Student: The target is riboflavin synthase from Acidobacteriota, the enzyme that completes riboflavin synthesis. Its site is a largely hydrophobic surface formed by a helix and neighboring loops and strands.

Target: MFTGLIEATGQVEAMSASATGGRLRVQTPFAADLQPGDSVAVNGVCLTAVEVDRDGFAADVAPVTLGVTALGDLVPGRRVNLERAVRADTRIGGHFVLGHIDATGRIVELRQDGEAWRLVVAMPESMAALVIPKGSIAIDGISLTVAAIDGLQVVAQIIPFTFAHTTLAAAAAGDRVNLEFDVLGKYVLRAMDVRGVNAASCLPGL

Starting minibinder, 72 residues: SVRVELYWLGRVFIYDFEEEDNQLTLLSESEKPSDEFEELFGRPAHDENLLGIRIIFEGGDPFPFLYDFADN

A model of the two together, with the target as the first chain:
Amino acid sequence: MFTGLIEATGQVEAMSASATGGRLRVQTPFAADLQPGDSVAVNGVCLTAVEVDRDGFAADVAPVTLGVTALGDLVPGRRVNLERAVRADTRIGGHFVLGHIDATGRIVELRQDGEAWRLVVAMPESMAALVIPKGSIAIDGISLTVAAIDGLQVVAQIIPFTFAHTTLAAAAAGDRVNLEFDVLGKYVLRAMDVRGVNAASCLPGL
Amino acid sequence: SVRVELYWLGRVFIYDFEEEDNQLTLLSESEKPSDEFEELFGRPAHDENLLGIRIIFEGGDPFPFLYDFADN
């Protein structure tokens, strides 16, 4: 489990991908604090560090993970957002992030707006019901507040610290990004389904 | 209105939503200590892999769920 507060950016050292899965190697400034078996989110994707050295780690990537994420686009030299799994003493500064990507989206716009930055991301139509205005979304593992929704476009406002300390500093319109929708919305929808079966009362999923 | 409670490592995170036109809007969030996890979910309170979830519709009984990060 993660918070969506990015600890560092890392650099892709190697990425191999095929129909049978992939292998990702990432350089990270916190390599010395990693052990084999540790969970690390890479652009919001929960991966297990299977090899650790003093400069970074390697992780295996399942075929299903390659199919639903943008990890397969990574090439040597690309920067990635990194977050280690929460510990017992971790404060939840962002929101509850599982590290299980729901879909990929595309950056429509990233521009400076005063002191902040405006980020617009297009999402798949199938995910529209999961977006919560004023709630949270994870984009490439970054916990962001949903400032507005315009059709299939999610608008977030990015503070200067987040822009400077994540891959957003090098991002551009057209970039593919990993999306994880808030667990809160998922379980509200599930509870509505269960309530409809048990209560026989109609709260249609309009 | 809808309330969601997330229970994790001796804390409860409380989220209140307005529901309108099949869309949720977050109204408020807070957190506080809680010793209710084992009573509510029948599992050890200090397991970092367990997230307790309660969904509370206005006037209704809570819907409990348990998410286990180790199984996913």

How are its mutants judged?

Tutor: Each is compared with the incumbent, the best design so far. All structures and effects come from computed predictions, not measurements.

Student: Binder F63 lies against target A191, V194 and R195. If we swap in F63→V, does the binder hold on any differently?

Tutor: Not really; the predicted hold is about the same, so F63 stays. Valine loses target R195 but keeps the other contacts, and binder F65 reaches target V194, perhaps compensating.

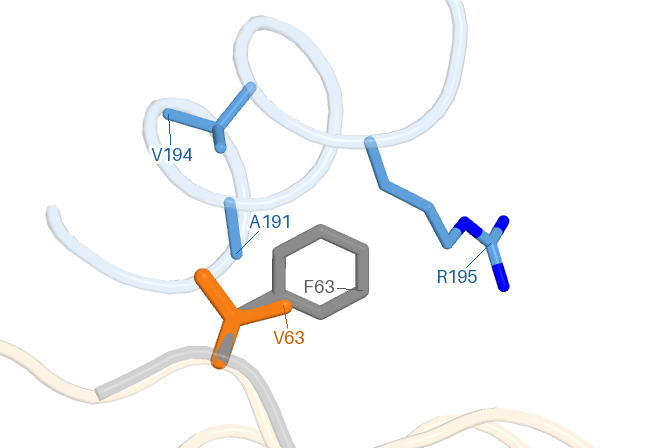
F63→V beside target A191, V194 and R195, with the old side chain gray, the new one orange and target residues blue. Only one of the repeated predictions is pictured each time, with dashes for its possible hydrogen bonds; the description keeps to bonds found in a majority of the models.

Student: Binder W8 nestles among target M1, V86, I92 and F96. Tell me what W8→M does to affinity.

Tutor: It sharply lowers predicted affinity, and the mutant cannot be placed reliably on the target. Flexible methionine probably cannot replace the broad indole ring across these nonpolar residues.

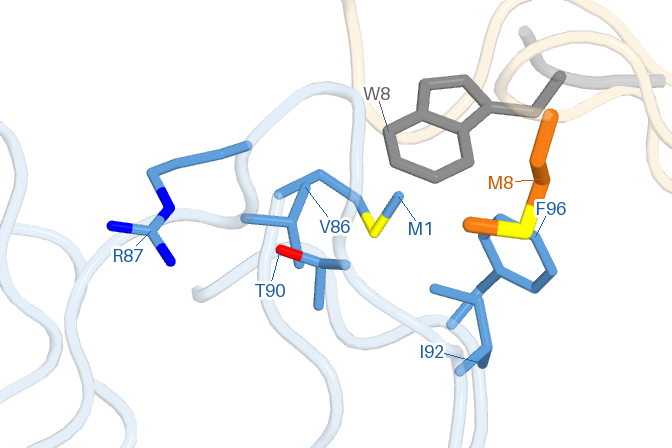
W8→M, overlaid on the incumbent's pose, with target M1, V86, I92 and F96.

Student: Binder E19 contacts target M192, and binder E48 grazes target A88. Is the interaction likely to be reinforced by E19→L + E48→P?

Tutor: Yes, it is predicted to be reinforced, and this becomes the incumbent. L19 only brushes target M192, P48 meets target R87, and binder L24 gains target I132. Shedding charges beside nonpolar surface may help, but neither edit is tested alone.

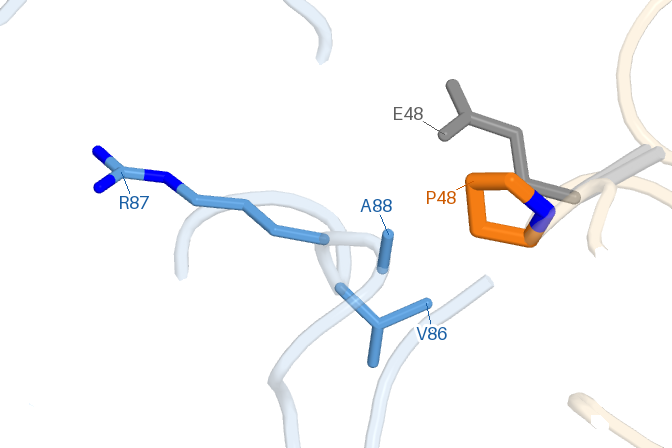
E48→P beside target V86, R87 and A88.

Student: Binder F57 touches target A191, M192 and R195, and binder F69 touches target M1 and L98. Does F57→Y + F69→I change the hold?

Tutor: Yes, the modelled hold is far weaker. Both positions keep their partners, and Y57 adds hydrogen bonds to the target backbone at V188 and M192. Elsewhere, binder W8, P48 and N72 lose links to target T90, R87 and H100, respectively. Burying a hydroxyl or removing a ring could each be costly.

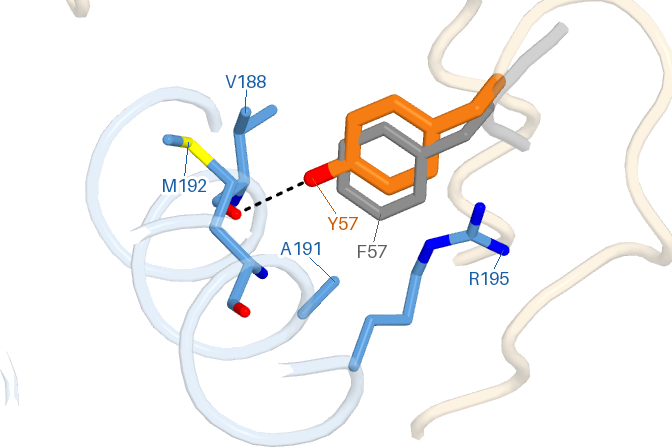
F57→Y beside target V188, A191, M192 and R195.

Student: Binder L6 rests on target F96 and L184, and binder I53 on target Y187. What does L6→Y + I53→M do to affinity?

Tutor: Computed affinity drops a long way. Those contacts persist, and Y6 hydrogen-bonds to target D182 and the L184 backbone, while binder N72 loses its bond to target H100. New hydrogen bonds may not repay the cost of stripping water from polar groups, though methionine's flexibility could also be responsible.

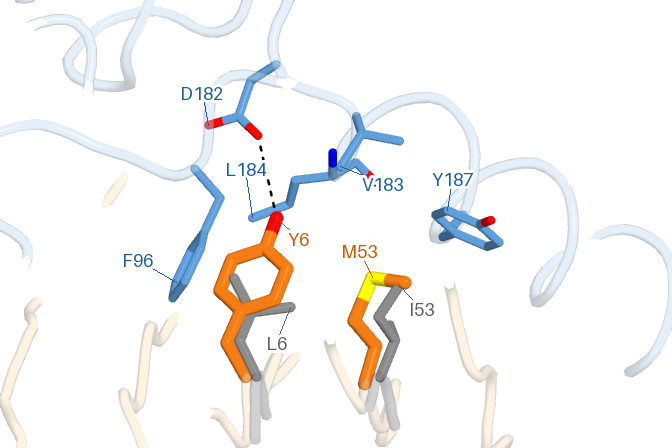
L6→Y + I53→M with target F96, D182, L184 and Y187.

Student: Binder F13 leans on target I92 and F96. Is F13→Y likely to reinforce the interaction?

Tutor: No, the prediction leaves it as is, and F13 stays. Tyrosine keeps target F96 but loses I92, and binder R11 comes near the likewise positive target R91. Either ring seems adequate here.

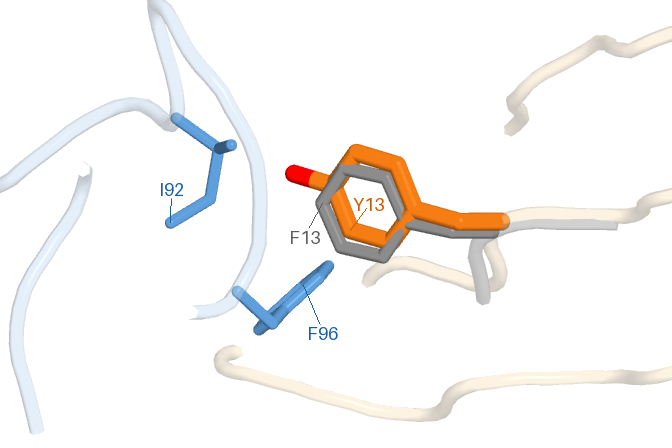
F13→Y beside target I92 and F96.

Student: Binder L24 contacts target I132 and V188, and the backbone of binder N72 hydrogen-bonds to target H100. With L24→M + N72→E, does the binder hold on differently?

Tutor: Yes, it is predicted to hold less well. M24 adds target G185 to its partners, and E72 both touches and hydrogen-bonds to target H100. These contacts don't explain the decline.

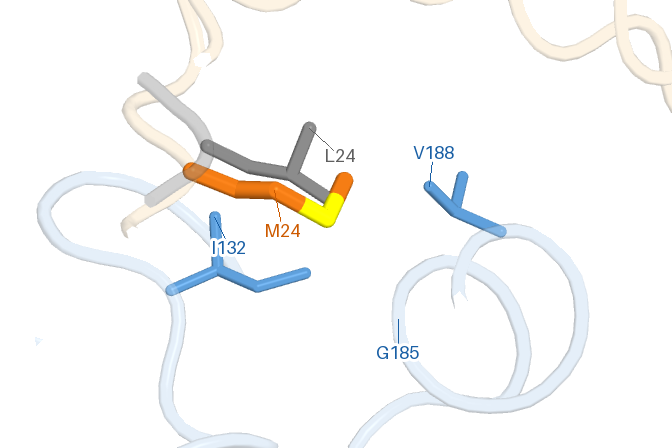
L24→M beside target I132, G185 and V188.

Student: In the incumbent, W8 touches target M1, V86, T90, I92 and F96, while binder L24 touches target I132 and V188. Tell me what W8→L + L24→T does to affinity.

Tutor: It greatly lowers expected affinity, leaving no trustworthy bound arrangement. Losing tryptophan may be enough, judging by W8→M, so threonine's share is unknown.

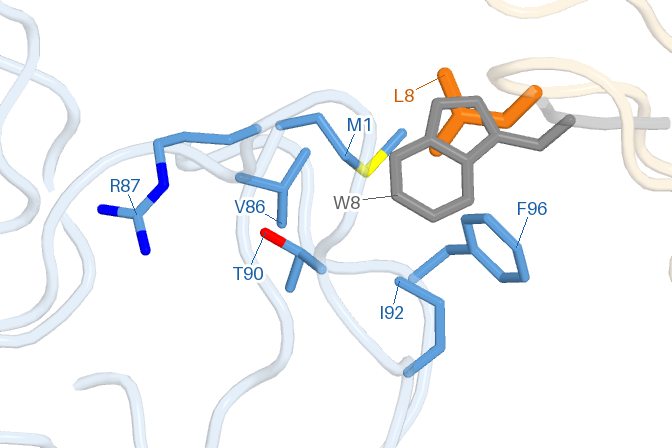
W8→L with target M1, V86, T90, I92 and F96.

Student: Binder Y15 meets target L184, and binder I55 sits against target Y187, V188 and A191. Is Y15→T + I55→V likely to strengthen the interaction?

Tutor: Yes, it is predicted to, and both edits enter the incumbent. The smaller residues keep the same partners, and binder L19 settles against target M192, although contacts with target T90 and R87 lapse. These short, branched side chains suit strands and may let the sheet sit more snugly against the helix.

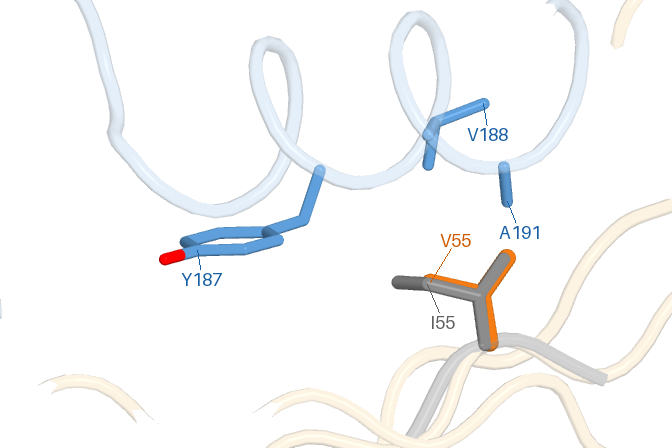
I55→V beside target Y187, V188 and A191.

Student: Binder F17 touches target I132 and L184. If we swap in F17→L, does the hold change?

Tutor: Yes, the modelled binder holds on better, making this the incumbent. L17 keeps only target I132, while binder L6, W8 and P48 gain target V183, T90 and R87, respectively. Contacts with target P133 and G135 go, including a backbone hydrogen bond from binder L26. Less bulk plausibly lets other parts of the binder seat better.

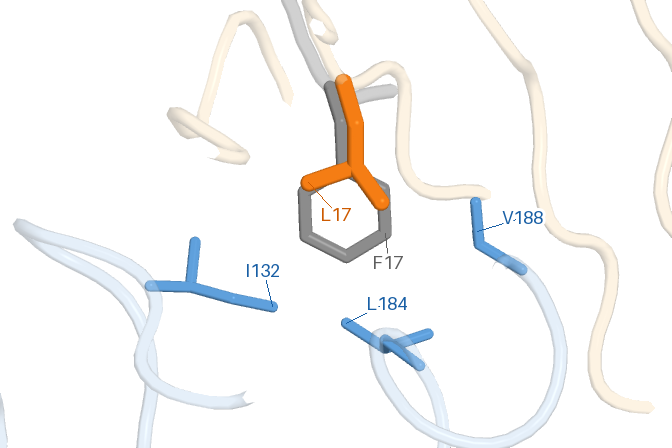
F17→L beside target I132, L184 and V188.

Student: Binder V2 contacts target V188, and binder T25 skims target I132. What does V2→S + T25→F do to affinity?

Tutor: It leaves predicted affinity about unchanged, so neither edit is kept. S2 has no lasting target contact, and F25 still only skims target I132. Both positions appear peripheral.

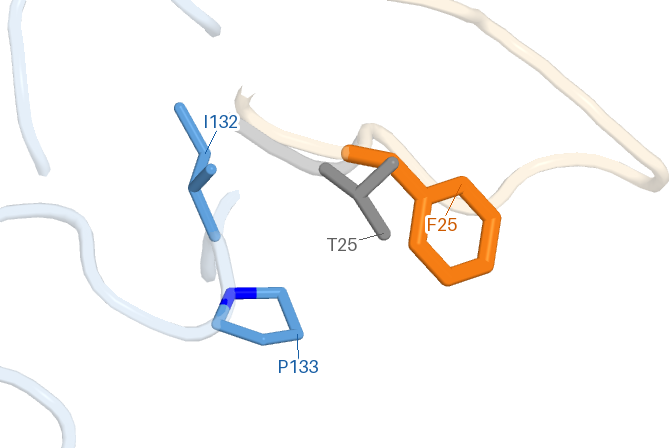
T25→F beside target I132 and P133.

Student: Binder P48 now rests on target R87 and A88, and binder V55 on target Y187, V188 and A191. Is P48→W + V55→M likely to reinforce the interaction?

Tutor: No, it is expected to undermine it severely. Both keep their partners, but binder L6, L51 and F63 lose target V183, M1 and A191, respectively. Extra bulk at either position may prop the surfaces apart.

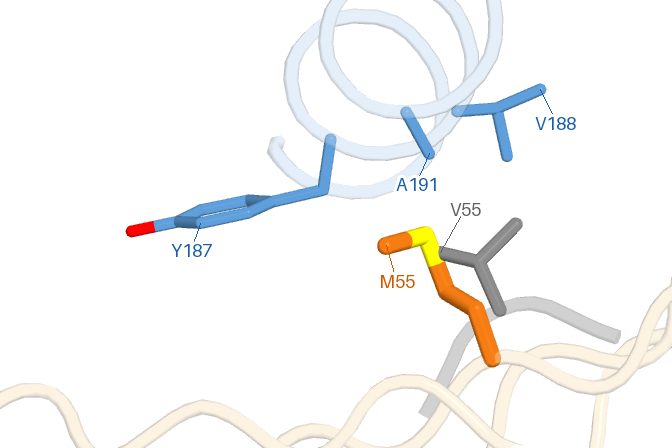
V55→M beside target Y187, V188 and A191.

Student: Binder W8 spans target M1, V86, T90, I92 and F96. Binder Y67 touches target L98 and H100, hydrogen-bonding to the latter. Does W8→I + Y67→T alter the hold?

Tutor: Yes, the computed hold is much poorer. I8 retains only target M1 and F96, and T67 gives up its partners for a glancing touch on target Y187. Both probably lack the reach of the rings they replace, though their costs cannot be separated.

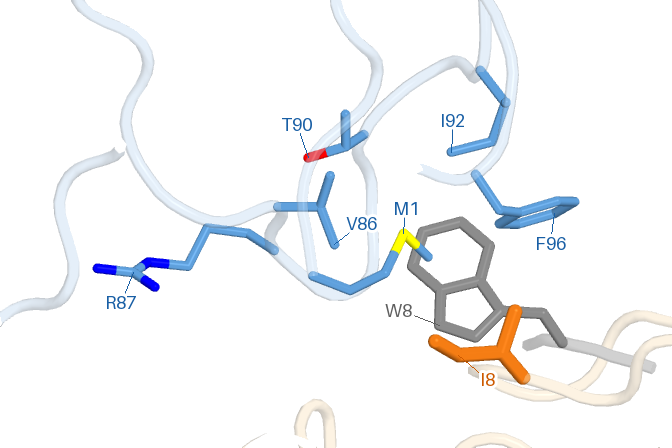
W8→I with target M1, V86, T90, I92 and F96.

Student: Binder D16 has no consistent target contact, and binder L26 touches target K134. Tell me what D16→E + L26→F does to affinity.

Tutor: Predicted affinity stays about level, and the incumbent stands. E16 remains unengaged. F26 adds target G135 and restores the backbone bond to target P133, but binder L17 and P48 lose their contacts, possibly cancelling the gain.

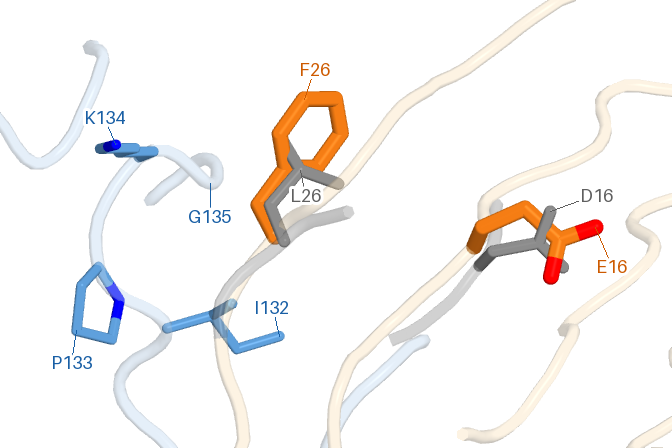
D16→E + L26→F with target I132, P133, K134 and G135.

Student: Binder F13 now touches target F96, and binder T15 touches target L184. Is the interaction likely to be reinforced by F13→Y + T15→Y?

Tutor: No, it is predicted to stay much as it is, so neither is adopted. Both keep their partners, and Y13 adds target I92. Tyrosine's return at 15 without evident cost hints that I55→V drives the earlier gain, but the other differences leave that uncertain.

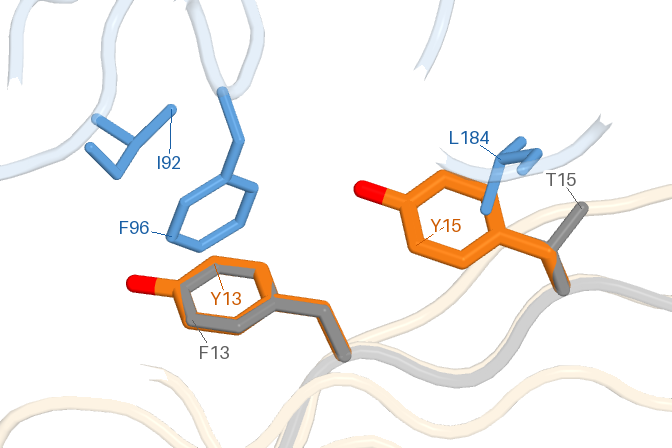
F13→Y + T15→Y with target I92, F96 and L184.

Student: Which design comes out best overall?

Tutor: The one carrying E19→L + E48→P + Y15→T + I55→V + F17→L. Its predicted binding is far better than the start's, and its interface is modelled with confidence.

Its sequence: SVRVELYWLGRVFITDLELEDNQLTLLSESEKPSDEFEELFGRPAHDPNLLGIRVIFEGGDPFPFLYDFADN

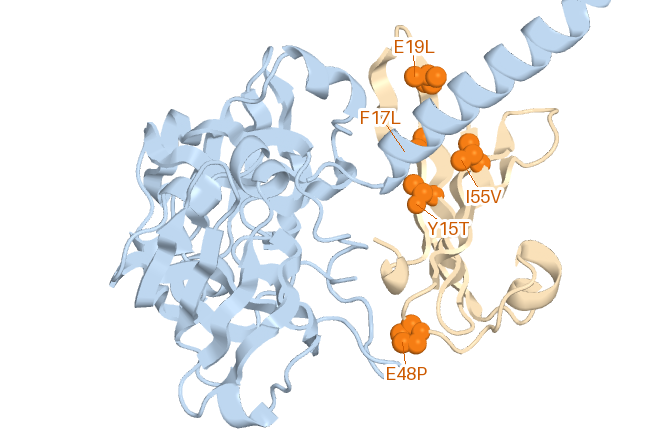
The whole final complex, with the target pale blue, the binder pale orange and side chains that differ from the start as orange spheres.

Student: What does this target want from a binder?

Tutor: The predictions favor a mostly hydrophobic sheet face, with tryptophan at binder position 8 spanning the target's loops around M1, V86 and F96. Every mutant lacking it fares far worse.

Against the target's helix and nearby I132, they favor compact aliphatic residues: binder L6, L17, L24, I53 and V55. Among these, only leucine at 17 is supported by an edit made alone. Around them, binder F57 and F65 cover the helix, Y67 hydrogen-bonds to target H100, and binder F69 meets the target's N-terminus. Uncharged L19 and P48 are favored as a pair over glutamates, while binder positions 2, 13, 15, 16, 25, 26 and 63 tolerate the alternatives tried.

With the caution that paired edits require, the predictions argue against enlarging binder positions 6, 48 or 55, putting methionine at 24 or 53, adding a hydroxyl at 57, or removing the rings at 67 and 69. They favor a close nonpolar fit over extra hydrogen bonds.